# Fitting a Helical Minibinder to a Bacterial Cytoplasmic Protein

The target was a bacterial cytoplasmic protein, or possibly one domain of it, with this sequence: MKKIVFLLEEPSMKVLLDNLLPRLLSSLEIDTSEVSFKTIPHEGKQDLEKSIPRKLRAWREPGVRFIIVRDQDGADCIRLKKRLYQLCVDAGRDDSVVRIACNELESWFLGDLGAVAAAYNKPEIARLKNKAKFREPDNLSNAAQELKRLIPRYQKLKGARLIAPYIDYRRNHSNSFLILVEGIVRAIGSWR

The starting design was a minibinder of 63 residues: SEEEARKAFLLRLAKQLLKAHAKRASKAARKEGRKYLRKLQRAIKNGGDYKKAFKKLRKHASQ

Co-folded model of the target and the binder:
Amino acid sequence: MKKIVFLLEEPSMKVLLDNLLPRLLSSLEIDTSEVSFKTIPHEGKQDLEKSIPRKLRAWREPGVRFIIVRDQDGADCIRLKKRLYQLCVDAGRDDSVVRIACNELESWFLGDLGAVAAAYNKPEIARLKNKAKFREPDNLSNAAQELKRLIPRYQKLKGARLIAPYIDYRRNHSNSFLILVEGIVRAIGSWR
Amino acid sequence: SEEEARKAFLLRLAKQLLKAHAKRASKAARKEGRKYLRKLQRAIKNGGDYKKAFKKLRKHASQ
């Protein structure tokens, strides 16, 4: 059995992925006996970046591959991805995958306004999915703030718990979300 | 519909898989990837076995 270990910047990412991953495998008709997932949340970008070399060097299980997920958080996405990947290479894991939520996790929620609408029982929100800014949610510099404008009581962890069950990964407008899904599929399919 | 959503998603994913694969693939492997993409597109358009076509593309792009 292959094992994929996600190192995640924050608990909200774990809530989302724990919900999403079984549904993704089912949709791709991947036998659950062939791969297992472990999702490890962290307490921000500094905690994550200290954890990468420690976990990648120390992990003794054979057949393990790592996926690192971090918010862009205003950084140069290309430079950030290269730097995080270099940490993985330096730890002896050049088959690691690095993925960036652009600009932040909430872009993935705003990429599926139908899910947001269902989570908060506000169907009028679903009709906003065709507005220019929500067709390309990765371009929002303040995705969390935009979501809070739509849902004033939005809180990051609670919001992930409410929204994740309704996320339809097939209709998400976020390109960085599609790139995450590509990275997961590639990691599963390219096992040495 | 559920089926149409699946077809659209697999096509988006296929294009992204081949885009990522192209960064590390030989010229010949990239050409073969485009061939797999055309087969997937025809299967979607013509009511063919698009799931099988996608599976072949995925295996190619994993190398």

The site lay across two stretches of the target. One ran from helical Leu24, Ser27 and Leu28 into a loop bearing Glu29 and Ile30. The other began with loop residues Tyr169, Arg170 and Asn172, continued along a helix carrying Leu178, Ile179, Val181, Glu182, Val185, Arg186, Ile188, Gly189 and Ser190, and ended at Arg192.

None of these binders was made or assayed, and every structure and outcome here was computed. Each candidate was built from the best design so far, called the current lead, and compared with it. Edited positions always belong to the binder.

## The binder's first and third helices

The starting design could not be placed reliably on the target, so its residues had no assignable contacts. The first candidate carried tyrosine in place of Ala20, in helix 1. Predicted affinity decreased. Its placement was also uncertain, leaving no structural basis for an explanation.

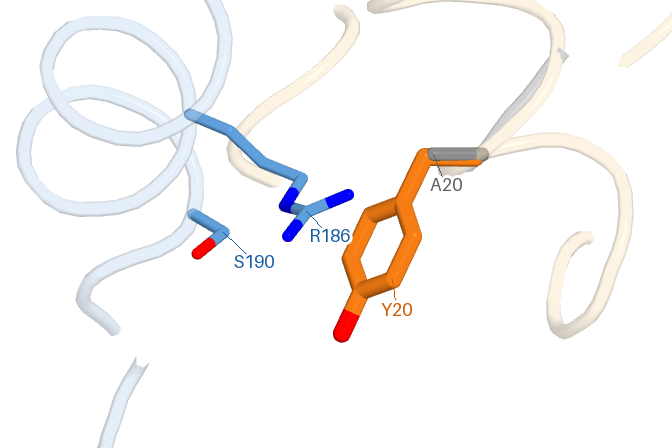
Tyrosine in place of Ala20 near target Arg186 and Ser190, with the old binder overlaid on the new pose, the old side chain in gray, the new in orange and target residues in blue. Each close-up shows one of several predicted models, with close polar atoms joined by dashes; some don't hold up in repeat predictions, and the text doesn't count them.

The second candidate combined glutamine in place of Arg12 with proline in place of Ala20. The calculation disfavored the pair, and the binding mode remained unresolved. Proline lacks the amide hydrogen that helical hydrogen bonding requires and may have disturbed helix 1, although the loss of charge at position 12 could also have mattered.

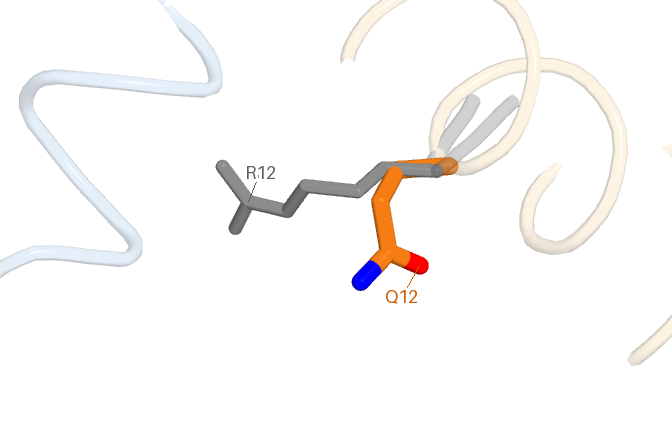
Glutamine in place of Arg12, with the old binder overlaid on the new pose and no target residue near enough to draw.

Next came isoleucine in place of Leu13 and, in helix 3, arginine in place of Lys51. This candidate was inferior by the score. Both edits preserved the general chemistry of the side chain, and with no dependable pose the decline could not be explained.

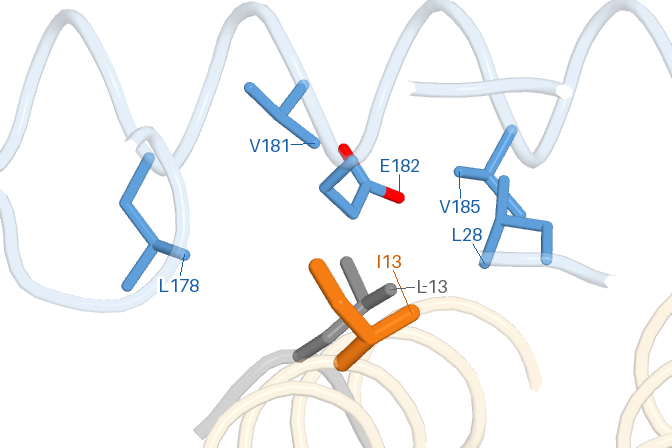
Isoleucine in place of Leu13, shown with target Leu28, Leu178, Val181, Glu182 and Val185.

Histidine in place of Phe9 exchanged a nonpolar ring for a smaller, polar one. Predicted affinity fell. The model again failed to settle on a placement, so any cost in hydrophobic packing was conjectural.

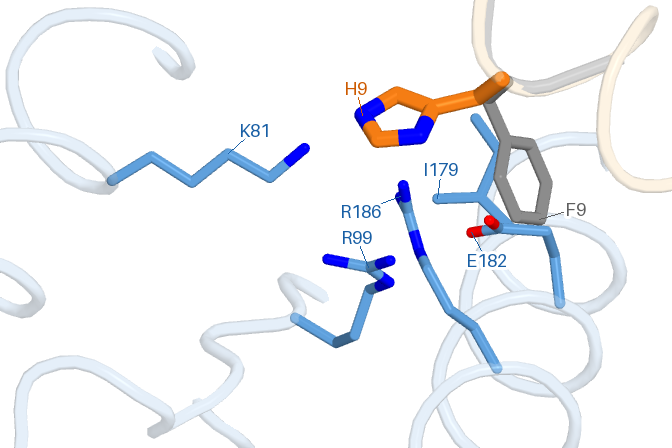
Histidine in place of Phe9 near target Ile179, Glu182 and Arg186, with the old binder overlaid on the new pose.

Aspartate in place of Glu2 was then paired with phenylalanine in place of Arg6, shortening an acidic side chain and removing a basic one. The result was disfavored by the calculation. Its position on the target was too uncertain to reveal why.

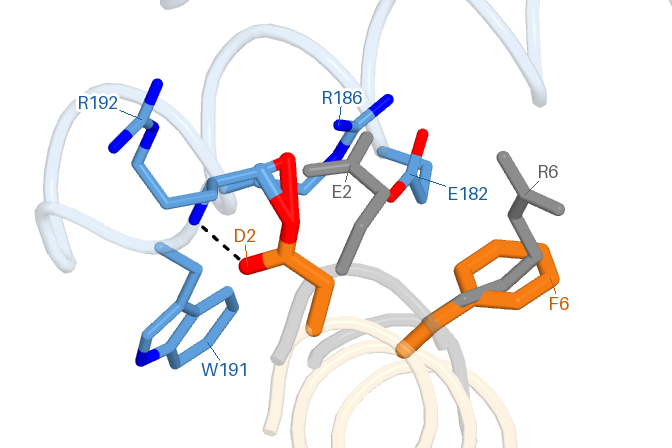
Aspartate in place of Glu2 and phenylalanine in place of Arg6 near target Glu182, Arg186, Trp191 and Arg192, with the old binder overlaid on the new pose.

The sixth candidate had glycine in place of Ala29, in helix 2, and histidine in place of Lys55, in helix 3. Predicted affinity increased, and this design became the current lead. The complex now had a defined pose, in which His55 hydrogen-bonded to the backbone of target Leu28 and Gly29 made no persistent contact. The histidine may have helped locate helix 3, but an indirect effect of the glycine on the fold could not be excluded.

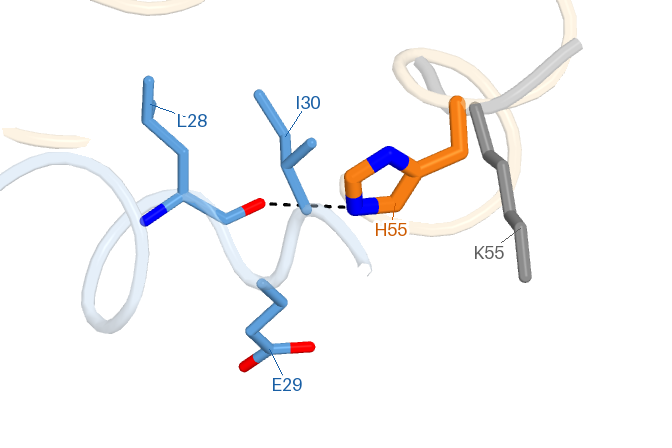
Histidine in place of Lys55, shown with target Leu28, Glu29 and Ile30.

## The target's Arg170 and Glu29 loops

In the current lead, Ala5 rested against target Arg170. With tyrosine in place of Ala5, the design was inferior by the score. The tyrosine only grazed Arg170 and the binder shifted, pulling Phe9 away from target Leu178 and Val181, and Leu13 away from target Leu28. A small side chain probably allowed this end of helix 1 a closer approach than the ring did.

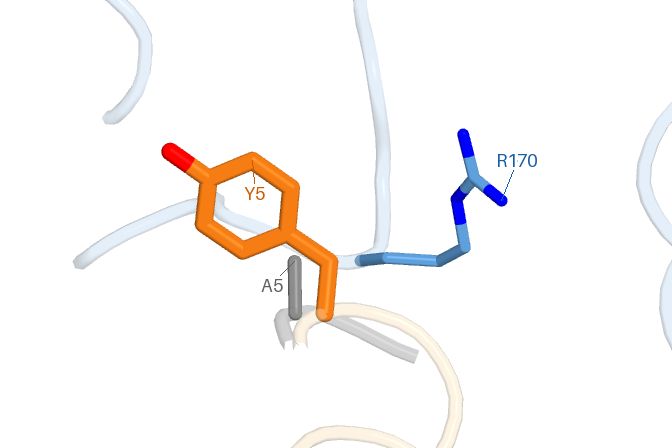
Tyrosine in place of Ala5, shown with target Arg170.

The following candidate introduced isoleucine in place of Lys51 and tryptophan in place of Arg58. The lysine had lain against target Glu29 and formed a salt bridge with it, while the arginine had contacted target Ile30 and Val185. The calculation favored the pair, and both edits were carried forward.

Ile51 still touched Glu29, without the salt bridge. Trp58 spread across target Leu28, Ile30, Val185, Ile188, Gly189 and Arg192 and hydrogen-bonded to the Val185 backbone. Helix 1 also resettled, gaining contacts with target Leu24, Val185 and Arg186 while giving up others with Leu28 and Leu178. A broad indole ring plausibly suited this largely nonpolar patch better than a charged side chain, though the comparison did not separate the two edits.

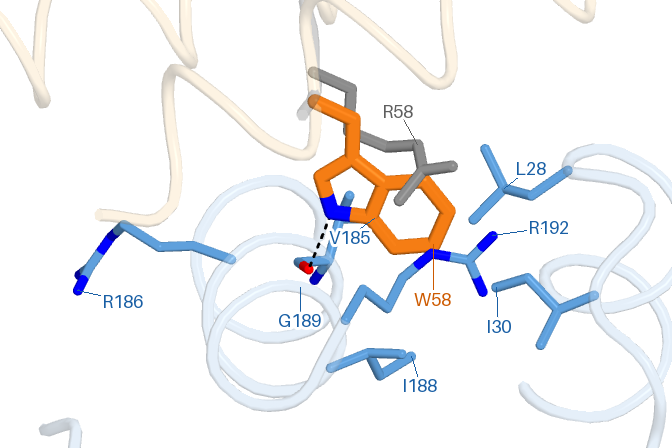
Tryptophan in place of Arg58, shown with target Leu28, Ile30, Val185, Ile188, Gly189 and Arg192.

Lysine in place of Arg6 was tried together with threonine in place of Leu13. Arg6 had hydrogen-bonded to the backbone of target Ser27 and lain against Glu29 in a salt bridge, and Leu13 had covered target Val181, Glu182 and Val185. Predicted affinity decreased. Lys6 kept the salt bridge and touched Ser27 but lacked the hydrogen bond, while Thr13 reached only Val185. Arg12 and Ser62 found new backbone hydrogen bonds, but these apparently did not make up for the losses, which included packing by Gln16 and Leu17.

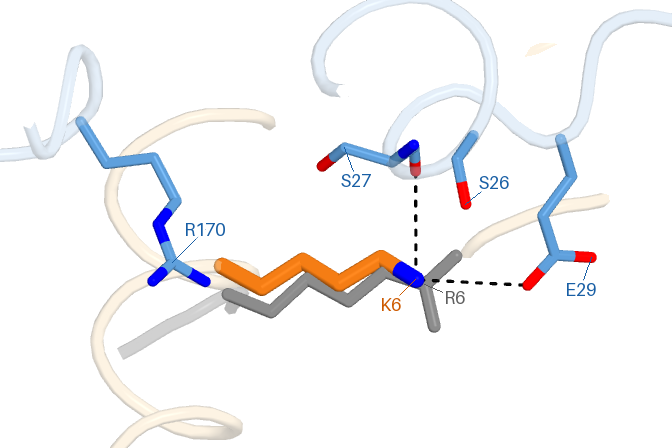
Lysine in place of Arg6, shown with target Ser26, Ser27, Glu29 and Arg170.

## Around target Leu28 and Val181

Leu10 made only glancing contact with target Leu28. Valine in place of Leu10 produced a large increase in predicted affinity, and the candidate became the current lead. Val10 was equally peripheral, so its own contacts did not explain the gain. Elsewhere, the backbone of Glu2 formed a hydrogen bond with target Arg170, Ala5 packed against that arginine, and Leu13 regained target Leu28. Some contacts made by Arg6, Phe54 and His55 disappeared. The shorter side chain may have let helix 1 seat itself more favorably.

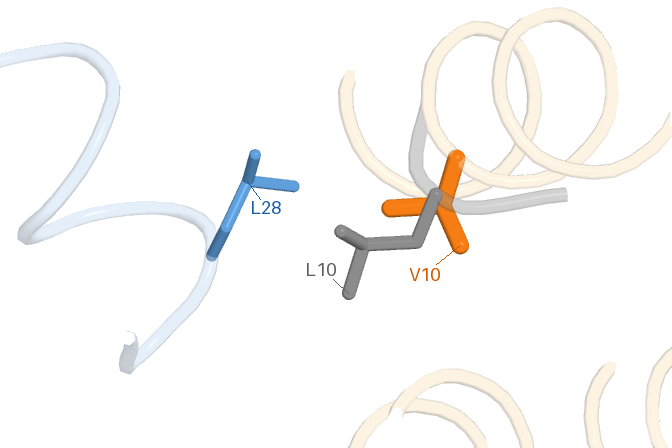
Valine in place of Leu10, shown with target Leu28.

The next candidate placed leucine at both Glu2 and Phe9. Besides its backbone hydrogen bond, Glu2 had packed against target Arg170, and Phe9 had nestled among target Leu24, Tyr169, Arg170 and Val181. The calculation strongly disfavored this design, which no longer had a reliable pose. Removing an acidic group near Arg170, shrinking the aromatic side chain, or both could have unseated helix 1.

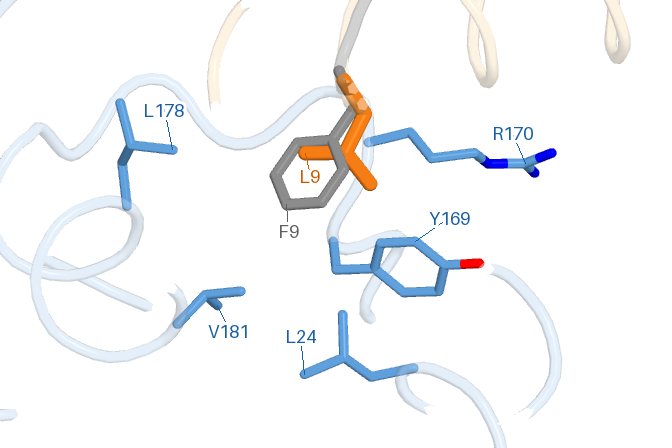
Leucine in place of Phe9, with the variant overlaid on the earlier design's pose beside target Leu24, Tyr169, Arg170, Leu178 and Val181.

Glutamine in place of Ala5 was combined with phenylalanine in place of Leu13. The alanine had touched target Arg170, and the leucine had spanned target Leu28, Leu178, Val181, Glu182 and Val185. This candidate was far inferior by the score. Gln5 merely brushed target Asp168 and Arg170, and Phe13 kept the leucine's partners except Leu178. Phe9 and Phe54 gained target Leu28, but Phe9, Gln16 and Leu17 each lost packing on the helix opposite. Added bulk at either position may have spoiled the fit, as the earlier tyrosine had suggested for position 5.

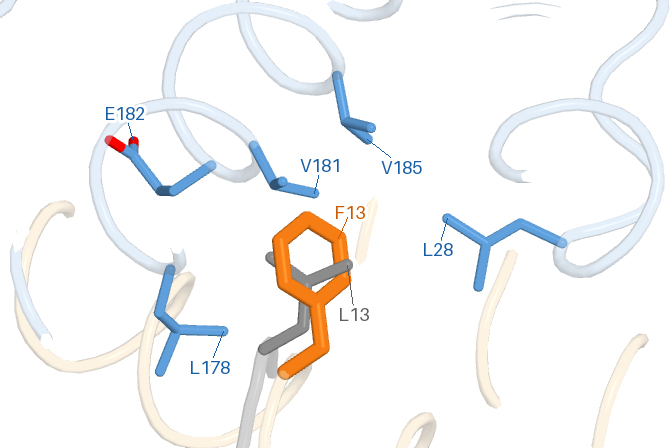
Phenylalanine in place of Leu13, shown with target Leu28, Leu178, Val181, Glu182 and Val185.

Another pairing put tyrosine in place of Phe9, whose partners included target Leu24, and glutamine in place of Ser62, which lay against target Gly189. Predicted affinity declined. Tyr9 exchanged Leu24 for Leu178, while Gln62 added contact with target Arg186 and a hydrogen bond to the Ser190 backbone. Leu13 lost target Val185, and Gln16 lost target Ile179. The tyrosine hydroxyl may have been awkward in nonpolar surroundings, but the glutamine's contribution was unknown.

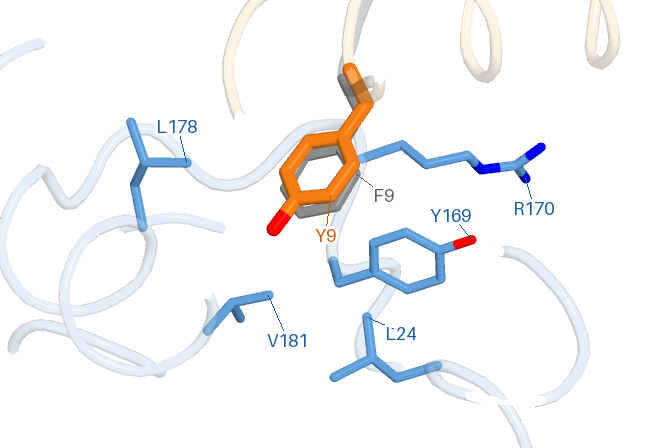
Tyrosine in place of Phe9, shown with target Leu24, Tyr169, Arg170, Leu178 and Val181.

## The margins of the site and the Val185 patch

Glutamine in place of Glu2 was accompanied by isoleucine in place of Ala20. Glu2 had engaged target Arg170, whereas Ala20 had scarcely reached target Glu182. Predicted affinity dropped steeply, and the binding mode became uncertain. Both candidates that removed the charge at position 2 had thus lost their pose, consistent with an attraction to Arg170. Each had a second edit, however, and here the bulkier isoleucine was also a reasonable suspect.

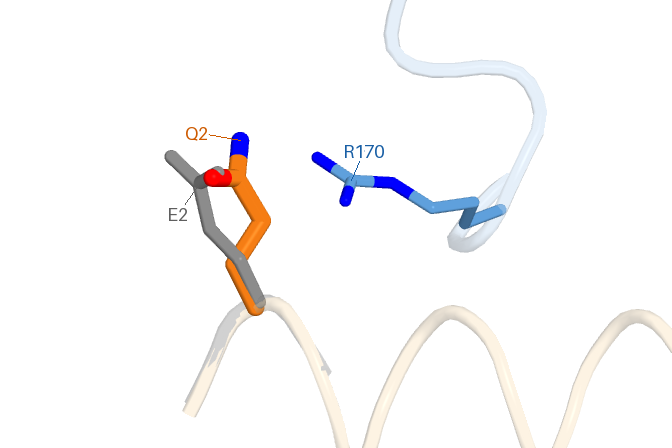
Glutamine in place of Glu2, with the variant overlaid on the earlier design's pose beside target Arg170.

Ala61, near the end of helix 3, lightly touched target Arg186. Leucine in place of Ala61 was strongly disfavored by the calculation. The leucine found no stable partner on the target. Phe54 and Ser62 picked up contacts, but Leu13 lost target Leu178, Gln16 lost target Ile179, and His55 lost its hydrogen bond to the target Glu29 backbone. The larger side chain may have altered how the binder's helices sat together, although the contacts gave no direct cause.

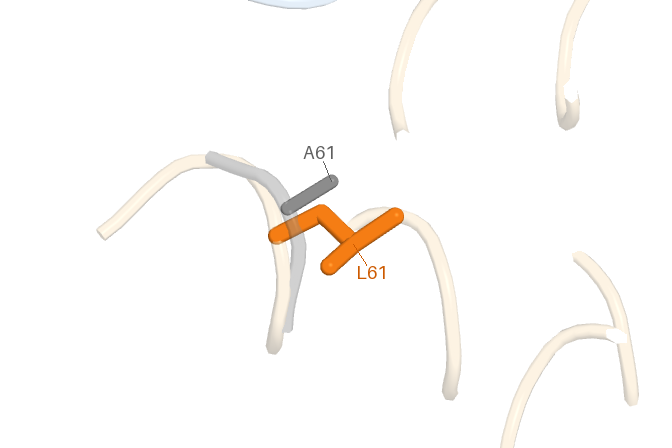
Leucine in place of Ala61, with no target residue near enough to draw.

Tyrosine in place of Phe9 was then combined with arginine in place of His55. Phe9 still occupied its pocket beside target Leu24, and His55 had lain against target Glu29 while hydrogen-bonding to the backbones of Leu28 and Glu29. By the score, this candidate was inferior. Tyr9 again traded Leu24 for Leu178, and Arg55 replaced the backbone hydrogen bonds with a salt bridge to Glu29. The Glu2 hydrogen bond and Ala5 packing at target Arg170 were also lost. An exposed ion pair may have been a poor substitute for those backbone interactions, though the tyrosine could equally have been responsible.

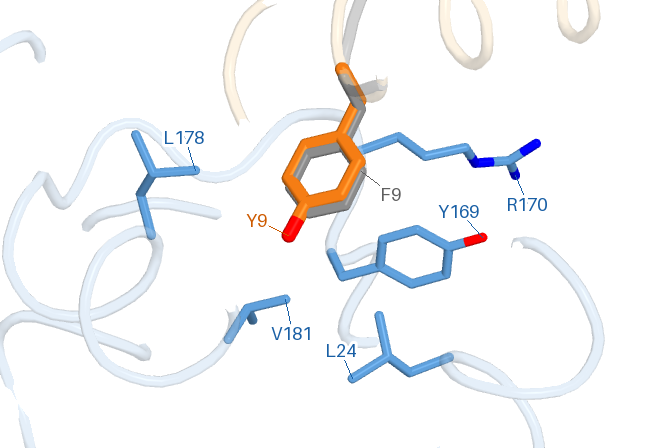
Tyrosine in place of Phe9 in the candidate also bearing Arg55, shown with target Leu24, Tyr169, Arg170, Leu178 and Val181.

Phenylalanine in place of Trp58 was tried alone. In the current lead, the tryptophan covered target Ile30, Val185, Ile188 and Gly189 and hydrogen-bonded to the Val185 backbone. Predicted affinity decreased. Phe58 retained Ile30, Val185 and Gly189 but lost both Ile188 and the hydrogen bond. This single edit suggested that tryptophan offered more than aromatic character, most likely through its longer reach and indole NH.

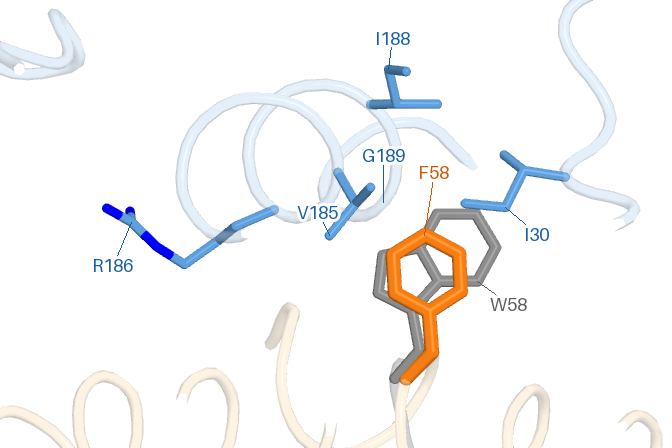
Phenylalanine in place of Trp58, shown with target Ile30, Val185, Arg186, Ile188 and Gly189.

Tyrosine in place of Arg6 was paired with lysine in place of His55. Both original residues had gripped the target segment from Ser27 to Glu29, through backbone hydrogen bonds and the arginine's salt bridge. The design was far inferior by the score. Tyr6 lay against target Arg170 instead, and Lys55 kept its hold on Glu29 but lacked the bond to Leu28. Glu2 formed a salt bridge with target Arg171 but lost its hydrogen bond to Arg170, while Ala5 lost Arg170 and Phe9 lost Leu24. Loosening the polar attachments of two helices at once probably accounted for the decline.

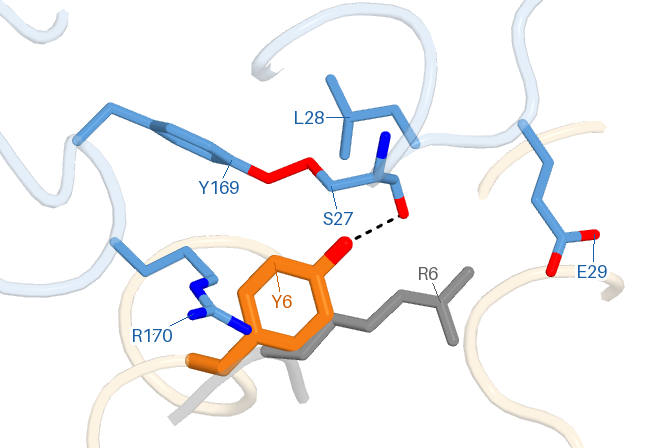
Tyrosine in place of Arg6, shown with target Ser27, Leu28, Glu29, Tyr169 and Arg170.

## The complete interface

The best design overall was the tenth candidate, which carried Val10, Gly29, Ile51, His55 and Trp58. It had a confidently modelled interface and a much higher predicted affinity than the starting design.

Its sequence was: SEEEARKAFVLRLAKQLLKAHAKRASKAGRKEGRKYLRKLQRAIKNGGDYIKAFHKLWKHASQ

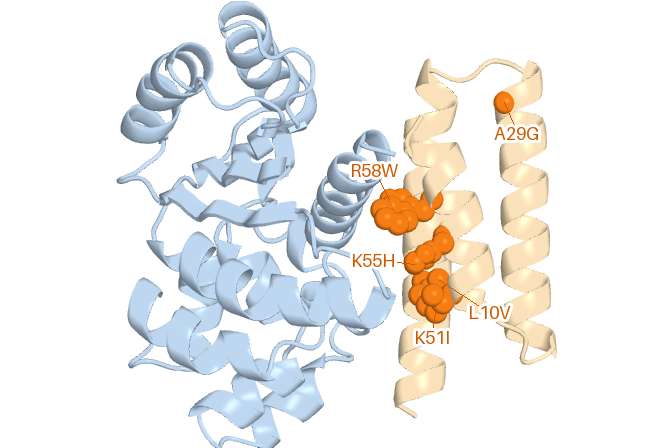
The whole final complex, with the target in pale blue, the binder in pale orange and the side chains that differ from the start as orange spheres.

The predictions favored a binder that covered the target's nonpolar surface with helices 1 and 3. Phe9 supplied an aromatic ring beside target Leu24, Tyr169 and Val181, and Leu13 bridged target Leu28 and the helix bearing Val181 and Val185. Arg12, Gln16 and Leu17 extended the packing along that helix. Position 58 was best served by tryptophan, which combined broad coverage with a hydrogen bond to the target Val185 backbone.

Around this core, the favored designs kept Glu2 against target Arg170, Arg6 on target Ser27 and Glu29, and His55 on the backbone of target Leu28 and Glu29, with Ile51 alongside. These preferences, like those at positions 9 and 13, rested mostly on paired edits and were less certain individually.

Single edits showed that the calculation preferred alanine to tyrosine at position 5, valine to leucine at position 10, and alanine to leucine at position 61. The predictions therefore argued against adding bulk at these margins, against shrinking Trp58, and, more tentatively, against giving up backbone hydrogen bonds to the target's Ser27 to Glu29 segment.